# Antibody Fv replacements against a HypC/HybG/HupF chaperone

The target is a HypC/HybG/HupF family hydrogenase formation chaperone from unclassified Candidatus Omnitrophota, possibly a single domain of it.

Target sequence: MCLGIPMKVRKINGDFAEVESGRLLRTINIQMLSGLKTGDYVLVHVGFAIQKVDPQRAKETLRLVDEPRTF

Starting Fv: VH: EVKLVESGPELKKPGETVKISCKASGFIFTDFPMNWVKQAPGKGLKWMGWILVALAKPTYADDFKGRFAFSLETSASTAYLQINNLKNEDTATYFCARNGSPDDLRAYWGQGTTLTVSS VL: DIVMTQAPATLSVTPGDRVSLSCRASQSIRNRVYWYQQKSHESPRLLLKYASTLISGIPSRFSGSGSGSDFTLTINSVEPEDVGMYYCQNSYSSPRTFGGGTKLEIK

Modelled complex:
Amino acid sequence: MCLGIPMKVRKINGDFAEVESGRLLRTINIQMLSGLKTGDYVLVHVGFAIQKVDPQRAKETLRLVDEPRTF
Amino acid sequence: EVKLVESGPELKKPGETVKISCKASGFIFTDFPMNWVKQAPGKGLKWMGWILVALAKPTYADDFKGRFAFSLETSASTAYLQINNLKNEDTATYFCARNGSPDDLRAYWGQGTTLTVSS
Amino acid sequence: DIVMTQAPATLSVTPGDRVSLSCRASQSIRNRVYWYQQKSHESPRLLLKYASTLISGIPSRFSGSGSGSDFTLTINSVEPEDVGMYYCQNSYSSPRTFGGGTKLEIK
């Protein structure tokens, strides 16, 4: 399983969605996924959303990335 | 210029295997999934599924799970459709197709490969 | 699977007529529908995405409308070269099902 940073779907426009990566919005193709909605979290590969991620698991991953390091 | 060029017509007998090719040019092959579409003579279009080229991961519509396989030769920018144990109802034109992008909403289709399966 | 139902099956018209082709989805697909034209012995040609977005290079006499489950392709003034089959396609979910098509012919 490849571990990636989940990206949040902010806006859906036809076959494409704007996804949130930090403060930046990226446009990606969502045709590979069914029933995608705003607020969903996805993994992105080469401009395509390839997998939906469980929202609770996505939020946990994002918290771990943001935690201060002890070193 | 984006182009998809399919292999030529095929004449087969029931029980045989066919492999249809779709050679892509004018775009980055790994950036797009490749769709396959069947059209029986005098009938409508039927979506068979697609292959996510970057991951070599096929997805098949239910009617095409089993005897049908999507594959790739990435170094040659070529997608393949293989049909095993051919049946008379496999007689059709088979298209490969690429979806649009944010910069170019057009769809791109191969010219179609005609397959005839008869005794 | 989402079933796409097109009507009428055949539409015989005179050049200059305004015509409308119906496509209904078995459940809501929002605006996620494509419209294709296919002339005899040719590959399909994409006319519209997202119910109403006209593709570059397609004549402006083609337009689309609808949302949810009911969609319409309109040809404002039919020309002889418009003869062919017209298909709608679900782009909301897998499988990406096509409708059965409407044949447009000139009387």

The site spans target strand residues N13, F16, T27, N29, H45 and F48, and loop residues G14, D15, I30 to K37, and V46. H: and L: mark the binder's heavy and light chains, each numbered sequentially; unprefixed residues belong to the target. All structures and outcomes here are computed, not measured.

## Trial 1: H:L55Y/L:Y50I

In silico, the affinity of H:L55Y/L:Y50I is on par with the starting design. In CDR-H2, tyrosine keeps leucine's contact with H45, hydrogen-bonds to its backbone and reaches V46 and F48. In CDR-L2, isoleucine shifts from G14 and D15 to N13 and G14, while the framework salt bridge from L:K49 to D15 disappears. Gains and losses may cancel, and neither replacement is kept.

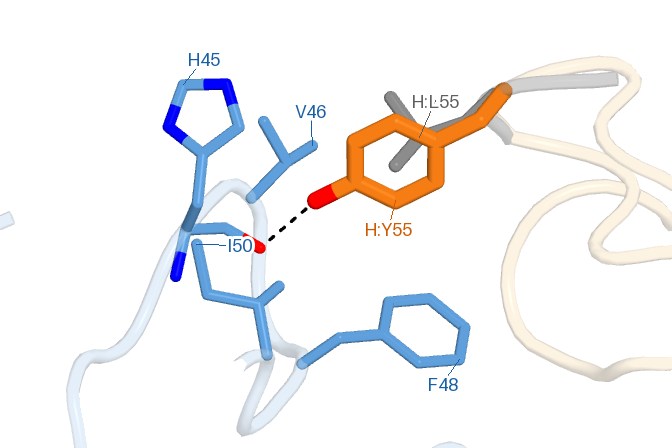
H:L55Y beside target H45, V46 and F48, with the old binder laid onto the new pose (old side chain gray, new orange, target blue). Dashes in these pictures mark polar contacts in a single prediction; only those that persist from model to model count as bonds in the text.

## Trial 2: H:D31M/L:R96W

H:D31M/L:R96W is predicted to make a poorer binder than the starting design. H:D31 in CDR-H1 only grazes V46 and F48, whereas L:R96 in CDR-L3 rests against Q31 and hydrogen-bonds to its backbone. Tryptophan may be unable to reproduce that bond, but the variant cannot be placed reliably.

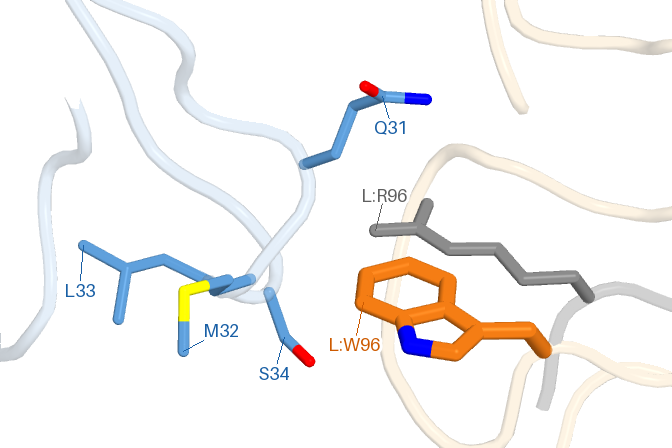
L:R96W with target Q31, M32, L33 and S34.

## Trial 3: H:W50F/H:S101I

With H:W50F/H:S101I, engagement of the target will likely be impaired. H:W50 in CDR-H2 covers Q31 and M32, and H:S101 in CDR-H3 brushes F16. A smaller ring may cover less, or isoleucine may crowd the loop; the pose is too uncertain to tell.

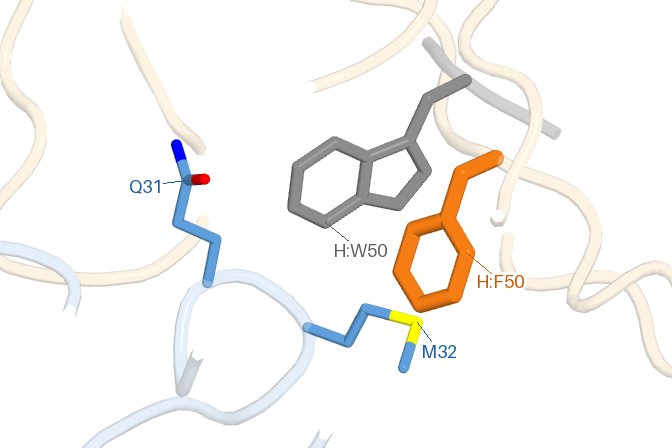
H:W50F with target Q31 and M32.

## Trial 4: H:L105P/L:R32E

For H:L105P/L:R32E, predicted affinity declines, and no dependable pose emerges. H:L105 in CDR-H3 is marginal to F16. L:R32 in CDR-L1 lies against G14 and hydrogen-bonds to its backbone. Glutamate gives up that donor and brings negative charge near D15, a plausible source of repulsion.

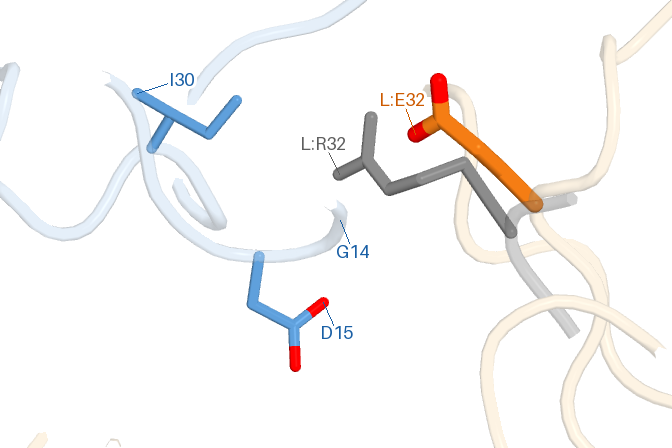
L:R32E with target G14, D15 and I30.

## Trial 5: H:W50Y/H:A54Y

Following H:W50Y/H:A54Y, the modelled complex shows impaired binding. The tryptophan over Q31 and M32 again shrinks, while the small CDR-H2 alanine against V46 becomes a bulky ring. Lost coverage and crowding are both possible, but the variant's position is unresolved.

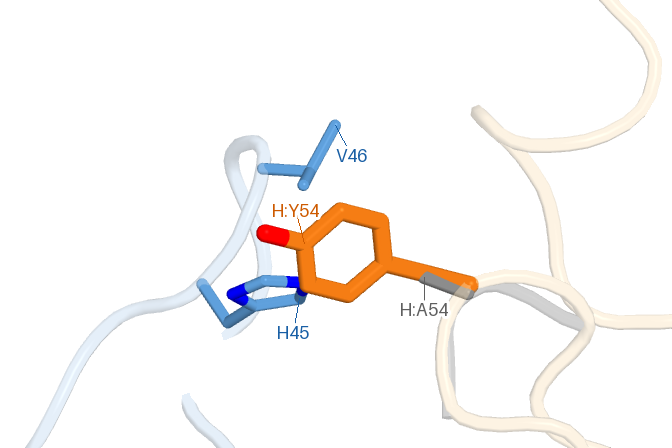
H:A54Y near target H45 and V46, with the variant laid onto the earlier design's pose.

## Trial 6: H:S101T/L:S93T

H:S101T/L:S93T leaves a binder predicted to be about as good as the starting design. H:T101 skims F16 as serine does. In CDR-L3, L:T93 sits more closely against S34 and L:Y92 meets G35, but L:R96 loses its packing against Q31. The added methyl groups seem tolerated, and the starting design stays.

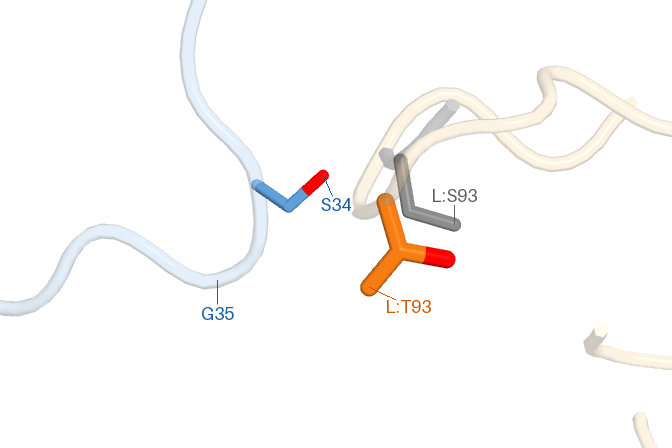
L:S93T with target S34 and G35.

## Trial 7: H:F32Y/L:R32M

The computed affinity of H:F32Y/L:R32M improves over the starting design. Either ring at H:32 in CDR-H1 only grazes F48. Methionine at L:32 trades the backbone bond to G14 for packing against both G14 and D15. Nearby, L:R30 gains a hydrogen bond to the L36 backbone, while L:R96 eases away from Q31. Neither replacement can be credited alone, and both are carried forward.

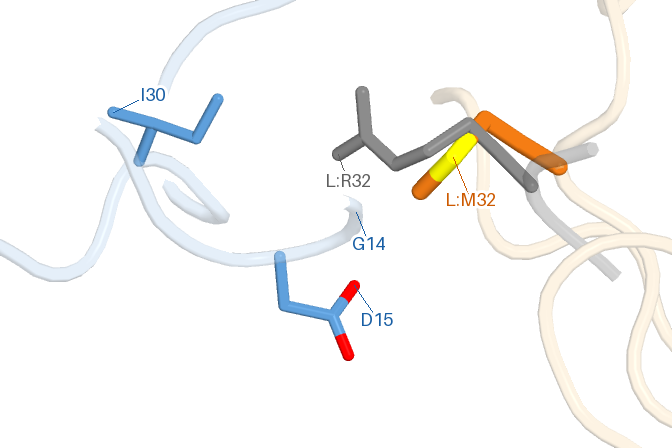
L:R32M with target G14, D15 and I30.

## Trial 8: H:P102I/L:Y50K

Against the best design so far, H:P102I/L:Y50K is predicted to give a much poorer binder, with no trustworthy pose. H:P102 in CDR-H3 fits against F16 and T27. L:Y50 covers G14 and D15, and now hydrogen-bonds to D15's side chain and backbone. Lysine's favorable charge may not compensate for these contacts, or losing proline may loosen CDR-H3.

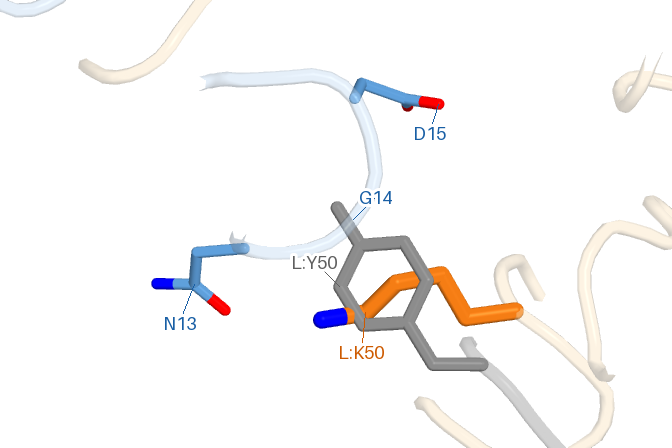
L:Y50K with target N13, G14 and D15.

## Trial 9: H:D103S/L:M32Y

With H:D103S/L:M32Y, engagement will likely be severely impaired. H:D103 has no stable target contact, though it could support the shape of CDR-H3. Tyrosine may be too rigid for the place methionine fills beside G14 and D15. With the pose uncertain, both explanations are tentative.

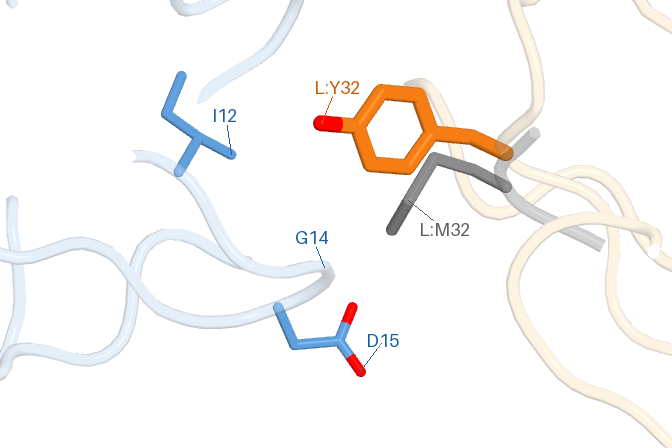
L:M32Y with target I12, G14 and D15.

## Trial 10: H:P33L/L:M32R

For H:P33L/L:M32R, predicted affinity improves greatly. In CDR-H1, proline meets only F48, whereas leucine spans Q31, M32 and F48, apparently filling a largely nonpolar patch. The restored L:R32 regains its backbone bond to G14 and forms a salt bridge with D15. Both replacements are kept, so the best design so far is the start plus H:F32Y/H:P33L.

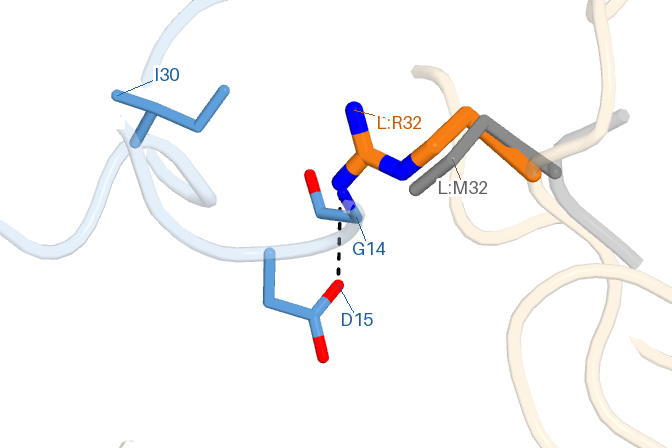
L:M32R with target G14, D15 and I30.

## Trial 11: H:L33F/L:R32G

Following H:L33F/L:R32G, modelled binding is impaired. Phenylalanine reaches the same residues as leucine, but glycine gives up the contacts with G14 and D15. L:Y34 in CDR-L1 also loses its D15 packing and Q31 hydrogen bond, and H:W50 leaves M32. The missing arginine is a likely contributor, though the larger ring could displace its neighbors.

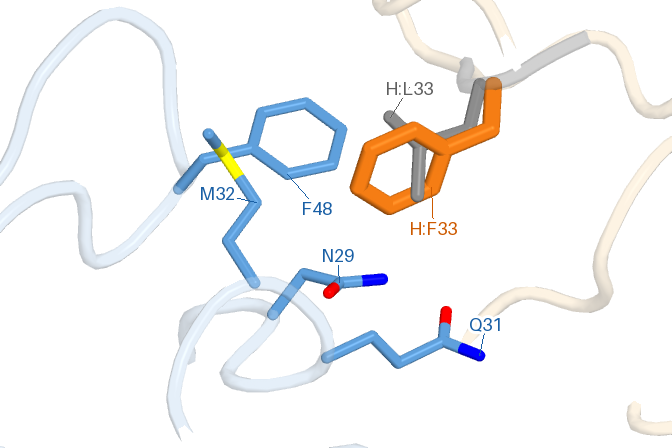
H:L33F with target N29, Q31, M32 and F48.

## Trial 12: H:L52E/L:Y34S

H:L52E/L:Y34S leaves a far weaker predicted binder. Glutamate in CDR-H2 still touches M32 and F48, but puts a charge against nonpolar side chains. Serine appears too short to replace L:Y34's hydrogen bonds to D15 and Q31, and L:Y50 also loses a bond to D15. Either replacement could be costly.

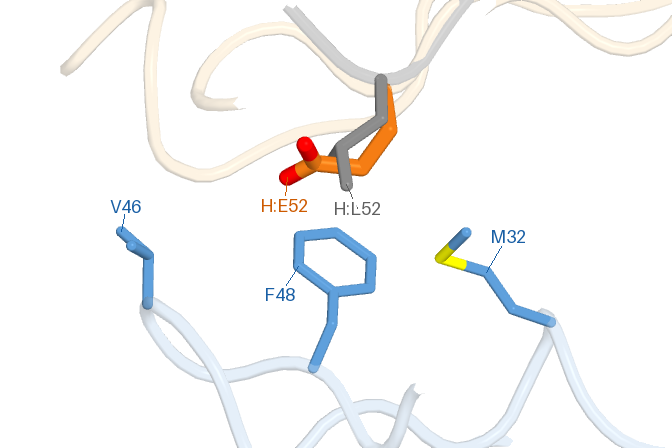
H:L52E with target M32, V46 and F48.

## Trial 13: H:L55F/H:P102S

In silico, the affinity of H:L55F/H:P102S declines relative to the best design so far. Phenylalanine adds V46 to the H45 contact, while serine keeps F16 but loses T27. Since a ring at H:55 seems tolerated in trial 1, losing proline's shape and packing is the likelier cause.

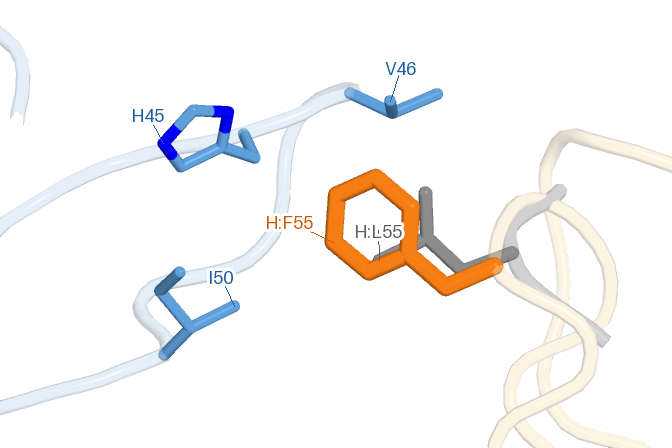
H:L55F with target H45, V46 and I50.

## Trial 14: H:Y32I/H:L105P

H:Y32I/H:L105P is predicted to leave binding essentially unchanged, and is not kept. Isoleucine grazes F48 as tyrosine does, and proline withdraws from F16. H:L55 gains V46 and L:R30 gains G35, while the H:P102–T27, L:Y34–Q31 and L:K49–D15 contacts lapse. Tolerance of H:L105P here points toward L:R32E as the problem in trial 4.

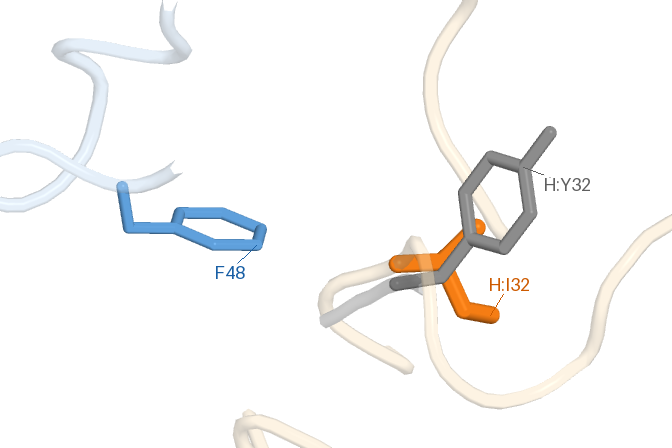
H:Y32I with target F48.

## Trial 15: H:L105M/L:R30E

With H:L105M/L:R30E, engagement will likely be preserved. Methionine makes no lasting contact, and glutamate in CDR-L1 drops the bond to the L36 backbone, suggesting that bond is dispensable. H:L55 picks up V46, and L:Y34 loses its packing against D15. The best design so far stays.

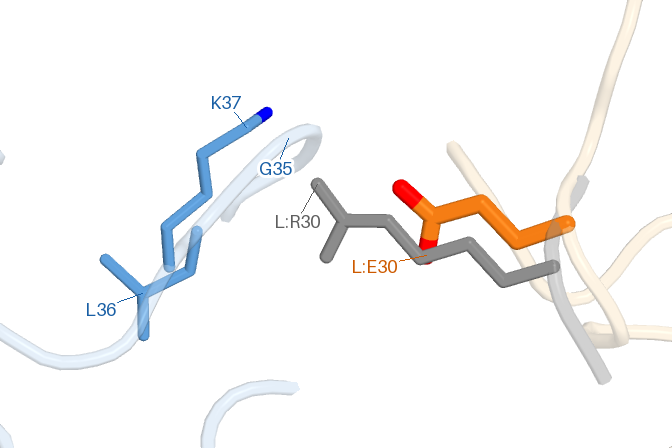
L:R30E with target G35, L36 and K37.

## Trial 16: H:W50I/L:Y92V

For H:W50I/L:Y92V, predicted affinity falls steeply. Isoleucine keeps M32 but no longer covers Q31. Valine merely skims L33, S34 and G35, where tyrosine lies against G35. L:R30 loses its L36 bond, and new contacts from H:K57 to M32 and L:S94 to S34 do not compensate. Removing broad aromatic surfaces probably loosens the fit.

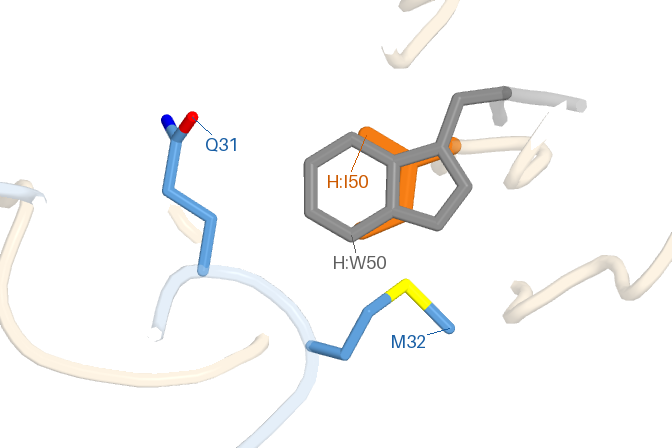
H:W50I with target Q31 and M32.

## Trial 17: H:D31M/H:S101V

Following H:D31M/H:S101V, the modelled complex shows impaired binding. Like their predecessors, methionine only brushes F48 and valine F16. However, H:N99 in CDR-H3 loses its hydrogen bond to Q31, and H:P102 leaves T27, hinting at a shifted loop. Both replacements echo earlier declines, but neither is tested alone.

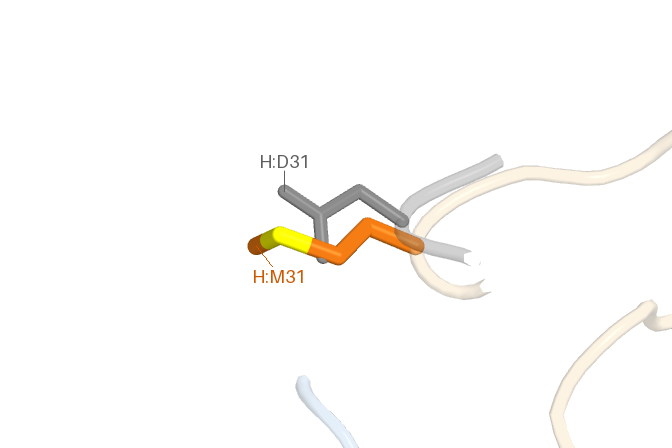
H:D31M, with no target residue close enough to be drawn.

## Resulting design

The best design overall comes from trial 10 and differs from the start by H:F32Y/H:P33L. It is predicted to bind far better, with moderate confidence in the interface. Because H:32 is peripheral and accepts isoleucine, H:L33 probably supplies most of the gain.

Final Fv: VH: EVKLVESGPELKKPGETVKISCKASGFIFTDYLMNWVKQAPGKGLKWMGWILVALAKPTYADDFKGRFAFSLETSASTAYLQINNLKNEDTATYFCARNGSPDDLRAYWGQGTTLTVSS VL: DIVMTQAPATLSVTPGDRVSLSCRASQSIRNRVYWYQQKSHESPRLLLKYASTLISGIPSRFSGSGSGSDFTLTINSVEPEDVGMYYCQNSYSSPRTFGGGTKLEIK

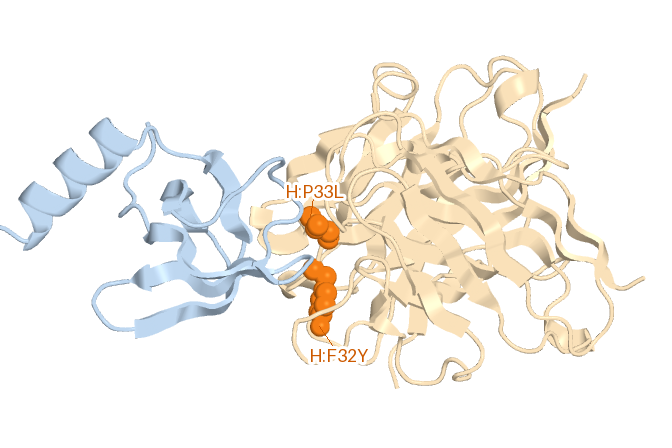
The final complex, with the target pale blue, the binder pale orange and side chains that differ from the start as orange spheres.

## What the target wants

The predictions favor nonpolar coverage of Q31, M32 and F48, with leucine at H:33 and H:52 and tryptophan at H:50. Q31 also takes hydrogen bonds from H:N99, L:Y34 and L:R96. Proline at H:102 suits F16 and T27, and L:Y92 covers G35.

Around G14 and D15, they favor hydrogen-bond donors and positive charge from L:R32, L:Y34, L:K49 and L:Y50. Methionine is workable at L:32, while variants with glutamate, glycine or tyrosine there fare worse. H:32, H:105 and L:30 appear permissive.

The predictions argue against shrinking H:W50 or L:Y34, replacing H:P102, or placing acids beside D15 or the M32–F48 patch. Every trial pairs replacements, so these single-position preferences remain inferences.